Engineering an antibody Fv against the response regulator YesN

The starting design was an antibody Fv that sat against a largely helical surface of YesN, a two-component response regulator from Paenibacillus. All structures and binding outcomes described here were computed, and none was measured.

The target sequence, which may be one domain of the protein: MTDETFVQYRIKKRMEKAKKLLAIPHYKITDISFEVGYADHPHFTKTFKKVTGRTPSEYRELLGIE

The starting design: VH: QVQLQESGPGLVKPSETLSLTCTVSGGSISNSNFAWGWIRQPPGKGLEWIGSILHSGTTYYNPSLKSRVTISVDTSKNQFSLKMNSMTAADTAVYYCARQFALLLADSGGYILTPLEYWGQGTLVTVSS VL: QSALTQPPSVSGAPGQRVAISCTGSSANIGAGSPVHWYQQLPRTAPKLLIYGRKRRASGVPDRFSGSQSGTSASLVITGLQPEDEADYFCQSYDRRLNSQVFGTGTKVTVL

This is the structural model for those sequences.
């Protein structure tokens, strides 16, 4: 297993955790980004979109949560 | 950019089984964020969702069709397939494959499968003797 | 059968505003399930137009807008253009049926 593989695995686990937290009503996206290990909210948003195809706010809206 | 293409016979005899395949390019069918769906449209009529499949093999079916529909995935070929038994003239339609967004529910681990983001061109299937 | 009802047709002259209703039930739109809209141009596959109640899909002009309230949703086209002549379908998730349900479809005619 390469260093790249470990990095990709870590990102995947963080994004899976983020998806679960986004399904909780009223949990601020900035708090979710911090909880999953991102101090830089724009970086979290960009990474989440790259991995899942949607921004965190779009993901939440598709669930029917505002 | 993700593209989807349906393939299979355009003519099916009554009582026989329809078999269609959708080939996915520009993206991986193994991506857990998406589901892969089949939709049909009888000529001049509306859209009917047939069913969808996750990369894991978990399937979701329209209850009105579920007794005669099987959807499967072949991750090695980046394809998913539809089989529909006991075809009748009422099943004549354009059949579309599509990518859906798979949304993870917080407490059950289940999924909601919307929207239908990318569609194939469709293939007309006529049921006739 | 369809769980969402749309008018069969609406029409307008170029530049006018048309609105397409999508009426559901407490099991789908009324339960908060987001409505998505699809445009189907003649002899083509449907394409995603509006998702998540009001978000425009990539490349969709801002003259298309969506809204949702109670058990109903609406698609509005302002500044109607000849290329908008198409069939439009709403879609939502129905919790009672555990199914994706489409609207009955609306043909938009540009006069």
């Amino acid at each position: 297993m390469t260093d790249e593989t470990f990095v990709q695995y870590r990102i995947k686990k963080r994004m899976e955790k983020a998806k679960k937290l986004l399904a909780i009503p009223h949990y601020k996206i900035t708090d979710i980004s911090f909880e999953v290990g991102y101090a830089d909210h724009p970086h979290f948003t960009k990474t989440f979109k790259k991995v899942t195809g949607r921004t965190p706010s779009e993901y939440r809206e598709l669930l029917g949560i505002e | 950019q993700v593209q989807l293409q349906e393939s299979g016979p355009g003519l099916v005899k009554p009582s026989e089984t329809l078999s269609l395949t959708c080939t996915v390019s520009g993206g991986s069918i193994s991506n857990s964020n998406f589901a892969w769906g089949w939709i049909r449209q009888p000529p001049g009529k509306g859209l009917e969702w047939i069913g969808s499949i996750l990369h894991s093999g978990t399937t979701y079916y329209n209850p009105s069709l579920k007794s005669r529909v099987t959807i499967s995935v072949d991750t090695s070929k980046n394809q998913f397939s539809l089989k529909m038994n006991s075809m009748t003239a009422a099943d004549t339609a354009v059949y579309y494959c599509a990518r859906q967004f798979a949304l993870l529910l917080a407490d059950s681990g289940g999924y909601i499968l919307t929207p239908l983001e990318y569609w194939g061109q469709g293939t007309l299937v006529t049921v006739s003797s | 059968q369809s769980a969402l009802t749309q008018p069969p047709s609406v029409s307008g002259a170029p530049g006018q505003r048309v609105a397409i209703s999508c009426t559901g039930s407490s099991a789908n739109i009324g339960a908060g399930s987001p409505v998505h809209w699809y445009q189907q141009l003649p002899r083509t596959a449907p394409k995603l137009l509006i998702y998540g109640r009001k978000r425009r899909a990539s490349g969709v002009p801002d003259r298309f807008s969506g809204s949702q309230s109670g058990t109903s949703a609406s698609l509005v086209i302002t500044g109607l253009q000849p290329e908008d002549e198409a069939d439009y379908f709403c879609q939502s998730y129905d919790r009672r049926l555990n199914s994706q349900v489409f609207g009955t479809g609306t043909k938009v005619t540009v006069l």

Residues are numbered sequentially along each chain, not by an antibody scheme. The heavy-chain loop CDR-H3 supplied most of the interface. Its Phe101, Leu103 and Pro115 gathered around target Leu62, its Leu104 and Ala106 reached target Lys20 and Ala23, and its Glu117 formed a salt bridge with target Arg54. In CDR-H1, heavy-chain Asn33 hydrogen-bonded to target Lys19 and the backbone of Val51. Light-chain Pro34 and Tyr51 also met target Leu62, while light-chain Arg55 paired with target Glu58 and Glu61. This design was the first template, and a template was replaced only when a variant was predicted to improve on it.

1. When the binder underwent heavy-chain Leu103Val and Ser108Thr, its complex with the target was predicted to form less readily. Leu103 had rested on target Tyr59, Leu62 and Leu63, whereas Ser108 had made no consistent contact. The variant could not be placed reliably, so the loss could not be traced to either change. The template was kept.

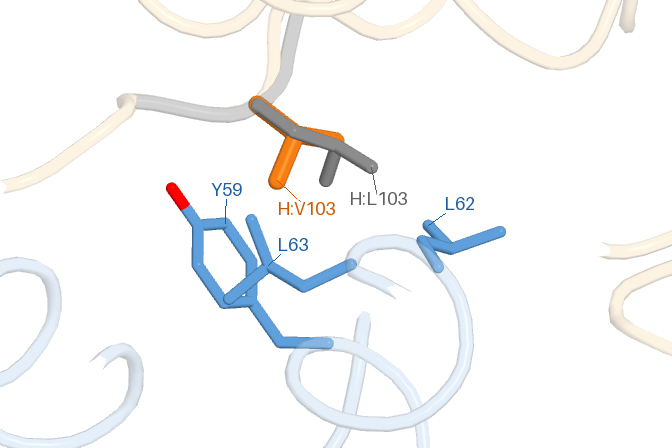
Heavy-chain Leu103Val is shown with the old side chain in gray, the new one in orange, and target Tyr59, Leu62 and Leu63 in blue. Dashes in these pictures mark polar contacts in a single prediction; the text counts only contacts that most of the models share.

2. Under light-chain Arg53Lys, predicted binding was essentially unaffected. This CDR-L2 arginine had only grazed target Gly64 and Glu66, and lysine preserved its positive charge, which may explain the tolerance. The variant's position on the target was uncertain, however, and the change was not adopted.

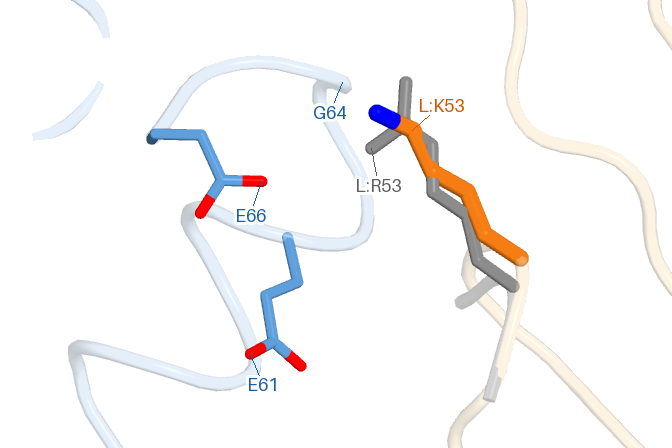
Light-chain Arg53Lys is shown near target Glu61, Gly64 and Glu66.

3. The variant with heavy-chain Ala106Phe and light-chain Arg53Lys, modelled with the target, was seemingly a weaker binder. Because Arg53Lys alone had made little difference, the phenylalanine was the likelier cause. Its ring may have been too large for the spot where alanine had met target Ala23, although no dependable structure emerged to confirm this. Both changes were dropped.

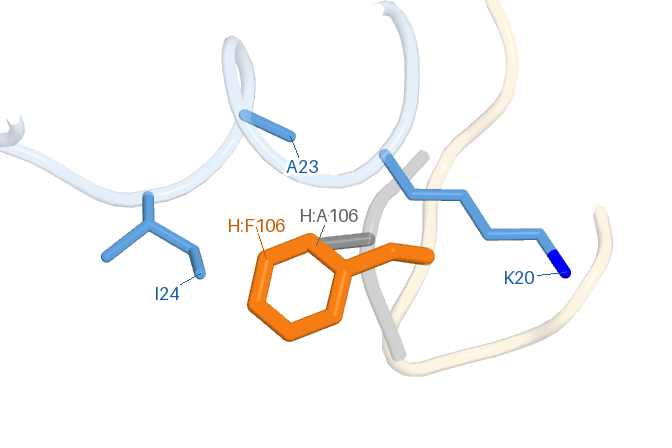
Heavy-chain Ala106Phe is shown with target Lys20, Ala23 and Ile24.

4. With heavy-chain Ala106Gly and Pro115Phe, the complex was expected to form more readily. Glycine gave up the packing on target Ala23 and only brushed Lys20. Phenylalanine kept proline's contact with target Leu62 and extended it to Arg54. An aromatic ring can lie against both a leucine and the flat end of an arginine, a plausible source of the gain, but the two changes were not tested apart. Both entered the template.

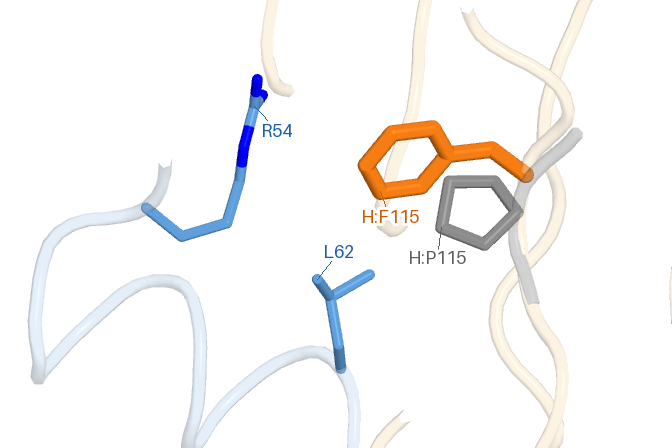
Heavy-chain Pro115Phe is shown beside target Arg54 and Leu62.

5. Under heavy-chain Ile112Ser and light-chain Arg55Tyr, computed binding was better. Serine lost isoleucine's faint contact with target Leu63. Tyrosine replaced the salt bridges to target Glu58 and Glu61 with packing on both and a hydrogen bond to Glu61, while light-chain Arg53 gained a salt bridge to Glu61. The acidic patch thus kept polar partners and acquired a ring to lie against, which may have helped, though neither change was isolated. Both were carried forward.

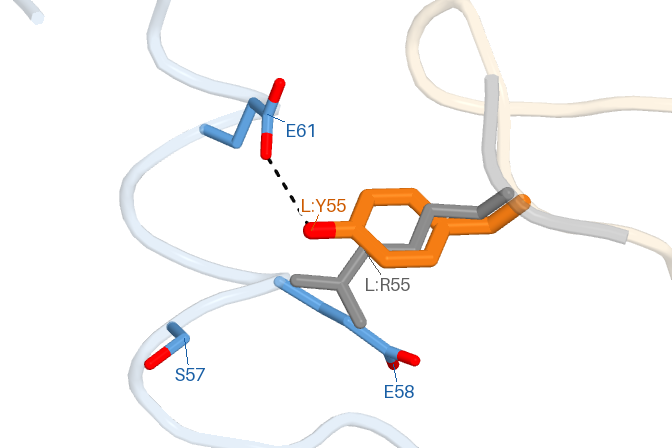
Light-chain Arg55Tyr is shown with target Ser57, Glu58 and Glu61.

6. The heavy-chain Leu103Met and Phe115Ile variant appeared in the model to be a far weaker binder. Methionine touched the same target residues as leucine, but isoleucine scarcely reached target Arg54 and Leu62. Light-chain Tyr51 gained packing on target Leu62 but lost a hydrogen bond that it made to Arg54 in the template, and light-chain Arg53 and Tyr55 lost theirs to target Glu61. Removing the ring may have loosened this region, although methionine could also have contributed. The template stood.

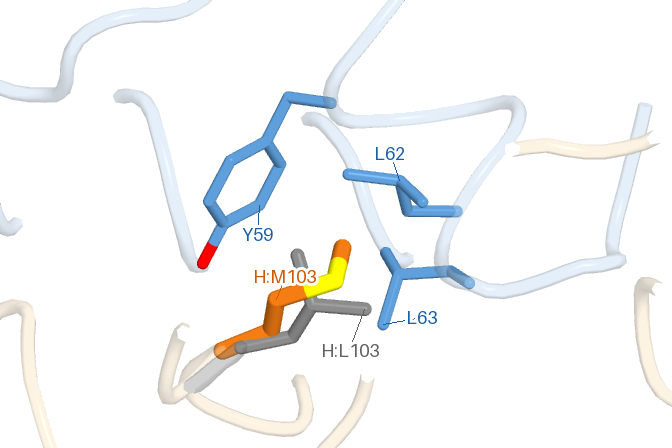
Heavy-chain Leu103Met is shown against target Tyr59, Leu62 and Leu63.

7. When the binder underwent heavy-chain Leu103Trp and light-chain Gly32Gln, the complex was predicted to form far less readily. Gly32, in CDR-L1, had barely met target Gly64. Tryptophan may have been too bulky for leucine's place against target Tyr59, Leu62 and Leu63, but with paired changes and no trustworthy structure this remained an inference. Neither was kept.

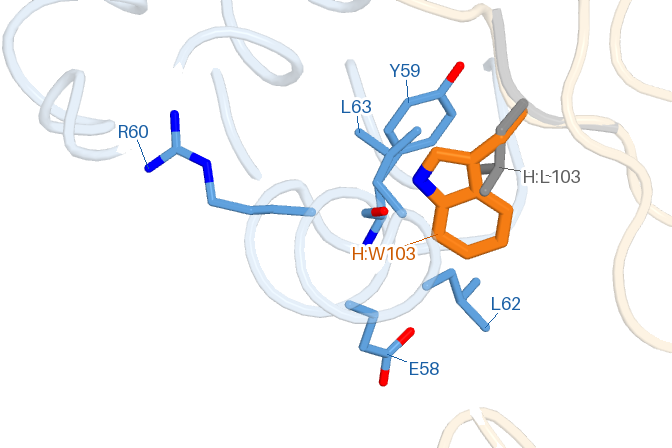
Heavy-chain Leu103Trp is laid onto the template's pose, with target Glu58, Tyr59, Arg60, Leu62 and Leu63.

8. Under heavy-chain Phe101Ile and light-chain Tyr51Val, predicted binding was far worse. Phe101 had spanned target Arg54, Tyr59 and Leu62, whereas isoleucine only skimmed Arg54. The framework residue Tyr51 had packed against and hydrogen-bonded to target Arg54 and Glu58, whereas valine merely grazed Leu62. Heavy-chain Asn33 and light-chain Arg53 and Tyr55 also lost contacts. The smaller side chains apparently lacked the reach of the rings, and the design was discarded.

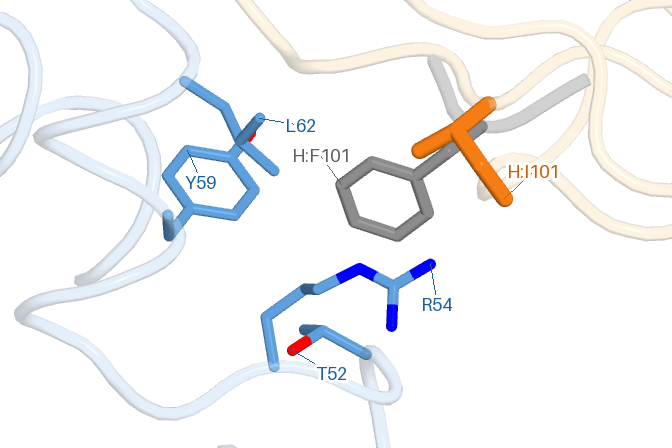
Heavy-chain Phe101Ile is shown among target Thr52, Arg54, Tyr59 and Leu62.

9. The variant with heavy-chain Leu103Tyr and light-chain Tyr51Asp was, as modelled, seemingly a much weaker binder. It had no reliable placement, so only the old contacts offered clues. Tyrosine may have crowded target Tyr59, Leu62 and Leu63, while aspartate removed a ring from target Arg54 and would have brought negative charge near Glu58. The template was unchanged.

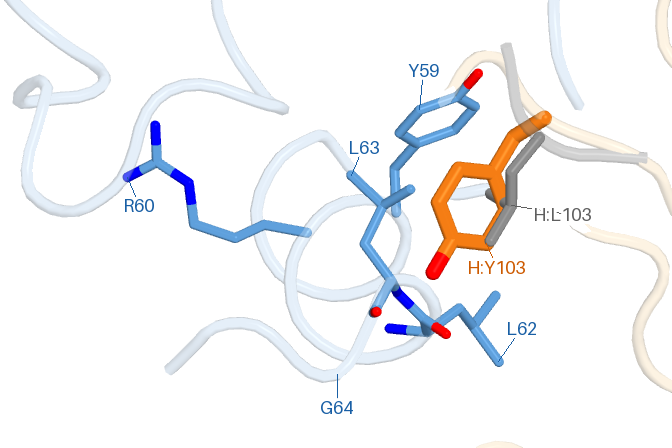
Heavy-chain Leu103Tyr is laid onto the template's pose, with target Tyr59, Arg60, Leu62, Leu63 and Gly64.

10. With heavy-chain Leu103Val alone, the complex was expected to form far more readily. Valine retained the contacts with target Tyr59, Leu62 and Leu63, and heavy-chain Thr114 now reached Leu62 as well. The shorter side chain may have let the loop settle closer. The same change had fared worse in design 1, where it came with Ser108Thr and on an earlier template, and either difference could have mattered. Val103 joined the template.

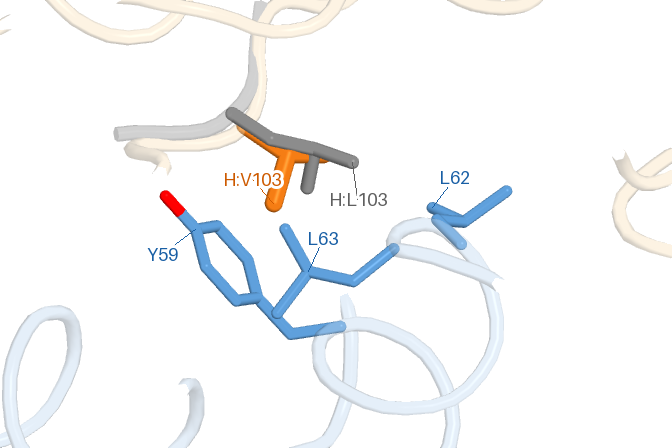
Heavy-chain Leu103Val is shown with target Tyr59, Leu62 and Leu63.

11. Under heavy-chain Phe34Tyr, computed binding was about the same. This CDR-H1 phenylalanine had no steady partner on the target, and tyrosine made only a glancing contact with target Thr52. The added hydroxyl probably lay too far out to matter, and the change was not retained.

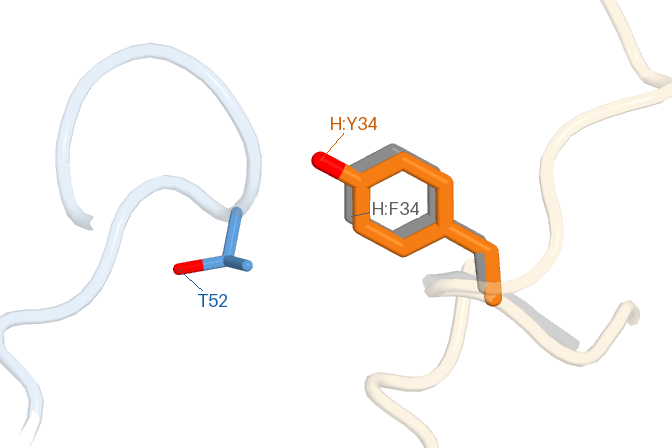
Heavy-chain Phe34Tyr is shown near target Thr52.

12. The heavy-chain Phe101Glu and Val103Leu variant, modelled in the complex, seemed a far weaker binder. Glutamate formed a salt bridge with target Arg54 but gave up the ring's packing on Thr52, Arg54, Tyr59 and Leu62. Leucine kept valine's partners, yet heavy-chain Thr114 left target Leu62, and light-chain Tyr51 lost its hydrogen bond to target Glu58. Since Val103Leu undid a large gain, the glutamate could not be given all the blame. Both changes were rejected.

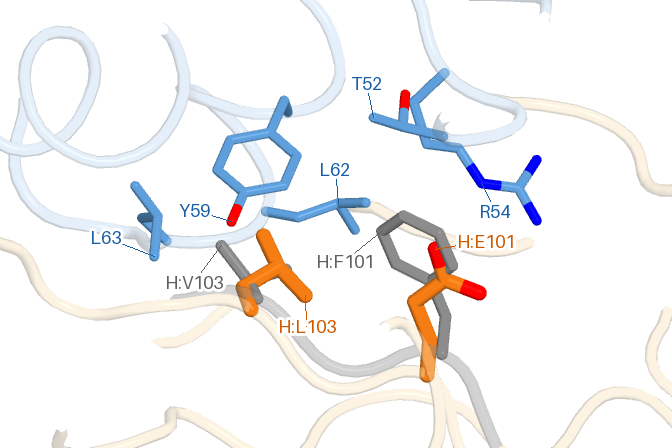
Heavy-chain Val103Leu and Phe101Glu are shown with target Thr52, Arg54, Tyr59, Leu62 and Leu63.

13. When the binder underwent heavy-chain Leu104Pro and Phe115Ile, the complex was predicted to form less readily. Proline still lay against target Lys19 and Lys20, but the backbone hydrogen bond to Tyr59 disappeared, consistent with proline's lack of an amide hydrogen. Isoleucine held target Leu62 but not Arg54. Neighbouring contacts shifted, and a new salt bridge from heavy-chain Asp107 to target Lys20 evidently did not compensate. The template was kept.

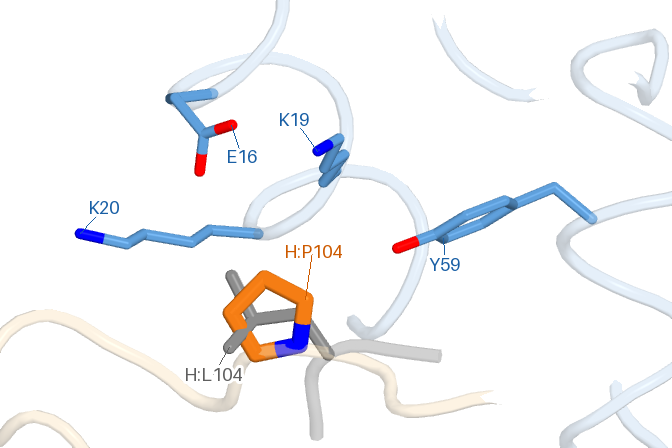
Heavy-chain Leu104Pro is shown with target Glu16, Lys19, Lys20 and Tyr59.

14. Under heavy-chain Phe101Val and Gly106Glu, predicted binding was far worse. Valine probably could not cover the surface that phenylalanine had, while glutamate added bulk and charge where glycine had hardly touched target Lys20 and Ala23. The modelled arrangement was too uncertain to test either explanation, and neither change was adopted.

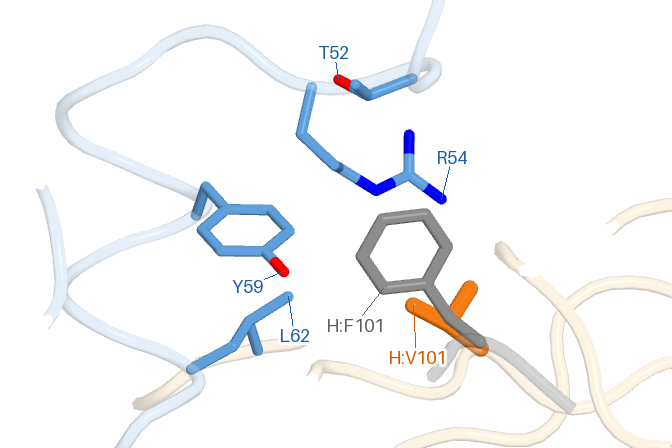
Heavy-chain Phe101Val is shown among target Thr52, Arg54, Tyr59 and Leu62.

15. The light-chain Pro34Trp variant, modelled with the target, was seemingly a far weaker binder. This CDR-L1 proline had rested on target Leu62 and Gly64. Tryptophan kept both, added Glu61 and Ile65, and hydrogen-bonded to the Glu61 backbone, while light-chain Tyr51 lost its hydrogen bond to target Arg54. The contacts alone did not explain so large a loss, though the bulky ring may have disturbed its neighbours. Proline was retained.

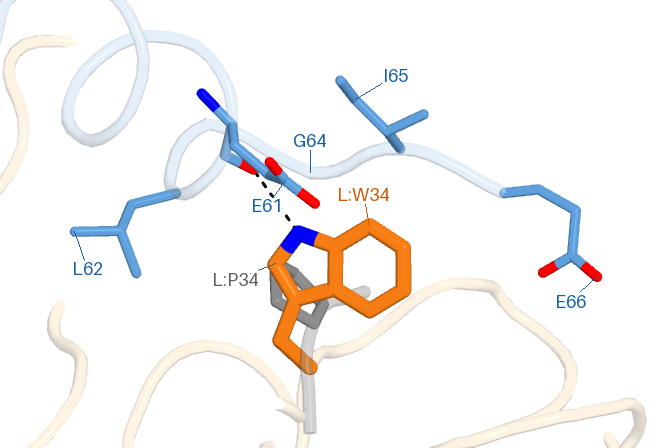
Light-chain Pro34Trp is shown with target Glu61, Leu62, Gly64, Ile65 and Glu66.

Design 10 was the best overall. It carried heavy-chain Leu103Val, Ala106Gly, Ile112Ser and Pro115Phe with light-chain Arg55Tyr, and was predicted to bind far better than the starting design, through a confidently modelled interface.

The final design: VH: QVQLQESGPGLVKPSETLSLTCTVSGGSISNSNFAWGWIRQPPGKGLEWIGSILHSGTTYYNPSLKSRVTISVDTSKNQFSLKMNSMTAADTAVYYCARQFAVLLGDSGGYSLTFLEYWGQGTLVTVSS VL: QSALTQPPSVSGAPGQRVAISCTGSSANIGAGSPVHWYQQLPRTAPKLLIYGRKYRASGVPDRFSGSQSGTSASLVITGLQPEDEADYFCQSYDRRLNSQVFGTGTKVTVL

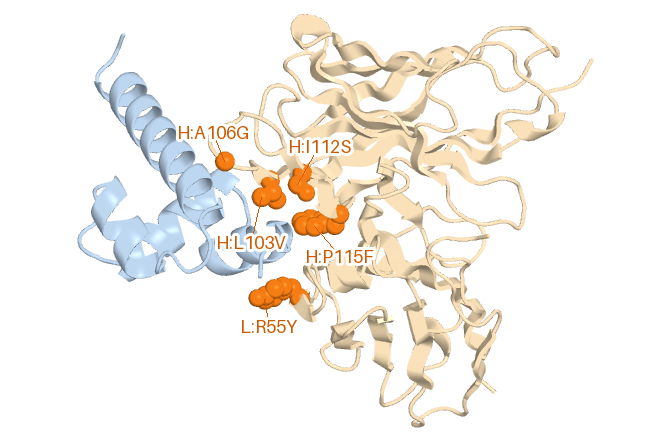
The final complex is shown with the target in pale blue, the binder in pale orange, and the side chains that differ from the start as orange spheres.

The predictions favored a binder that enclosed target Leu62 and its neighbours Tyr59 and Leu63 with closely fitted nonpolar side chains: phenylalanine at heavy-chain 101 and 115, a compact valine at heavy-chain 103, and proline at light-chain 34. Around this core, the favored design met target Arg54, Glu58 and Glu61 with light-chain tyrosines 51 and 55, which both packed and hydrogen-bonded. It also preserved the heavy-chain Glu117 salt bridge and the hydrogen bonds from heavy-chain Asn33 and the Leu104 backbone.

The predictions disfavored tryptophan at light-chain 34 and, on evidence mostly from paired changes, large side chains at heavy-chain 103 or 106, proline at heavy-chain 104, and loss of the rings at heavy-chain 101 and 115 or light-chain 51. On this surface, close fit appeared to count for more than added contacts.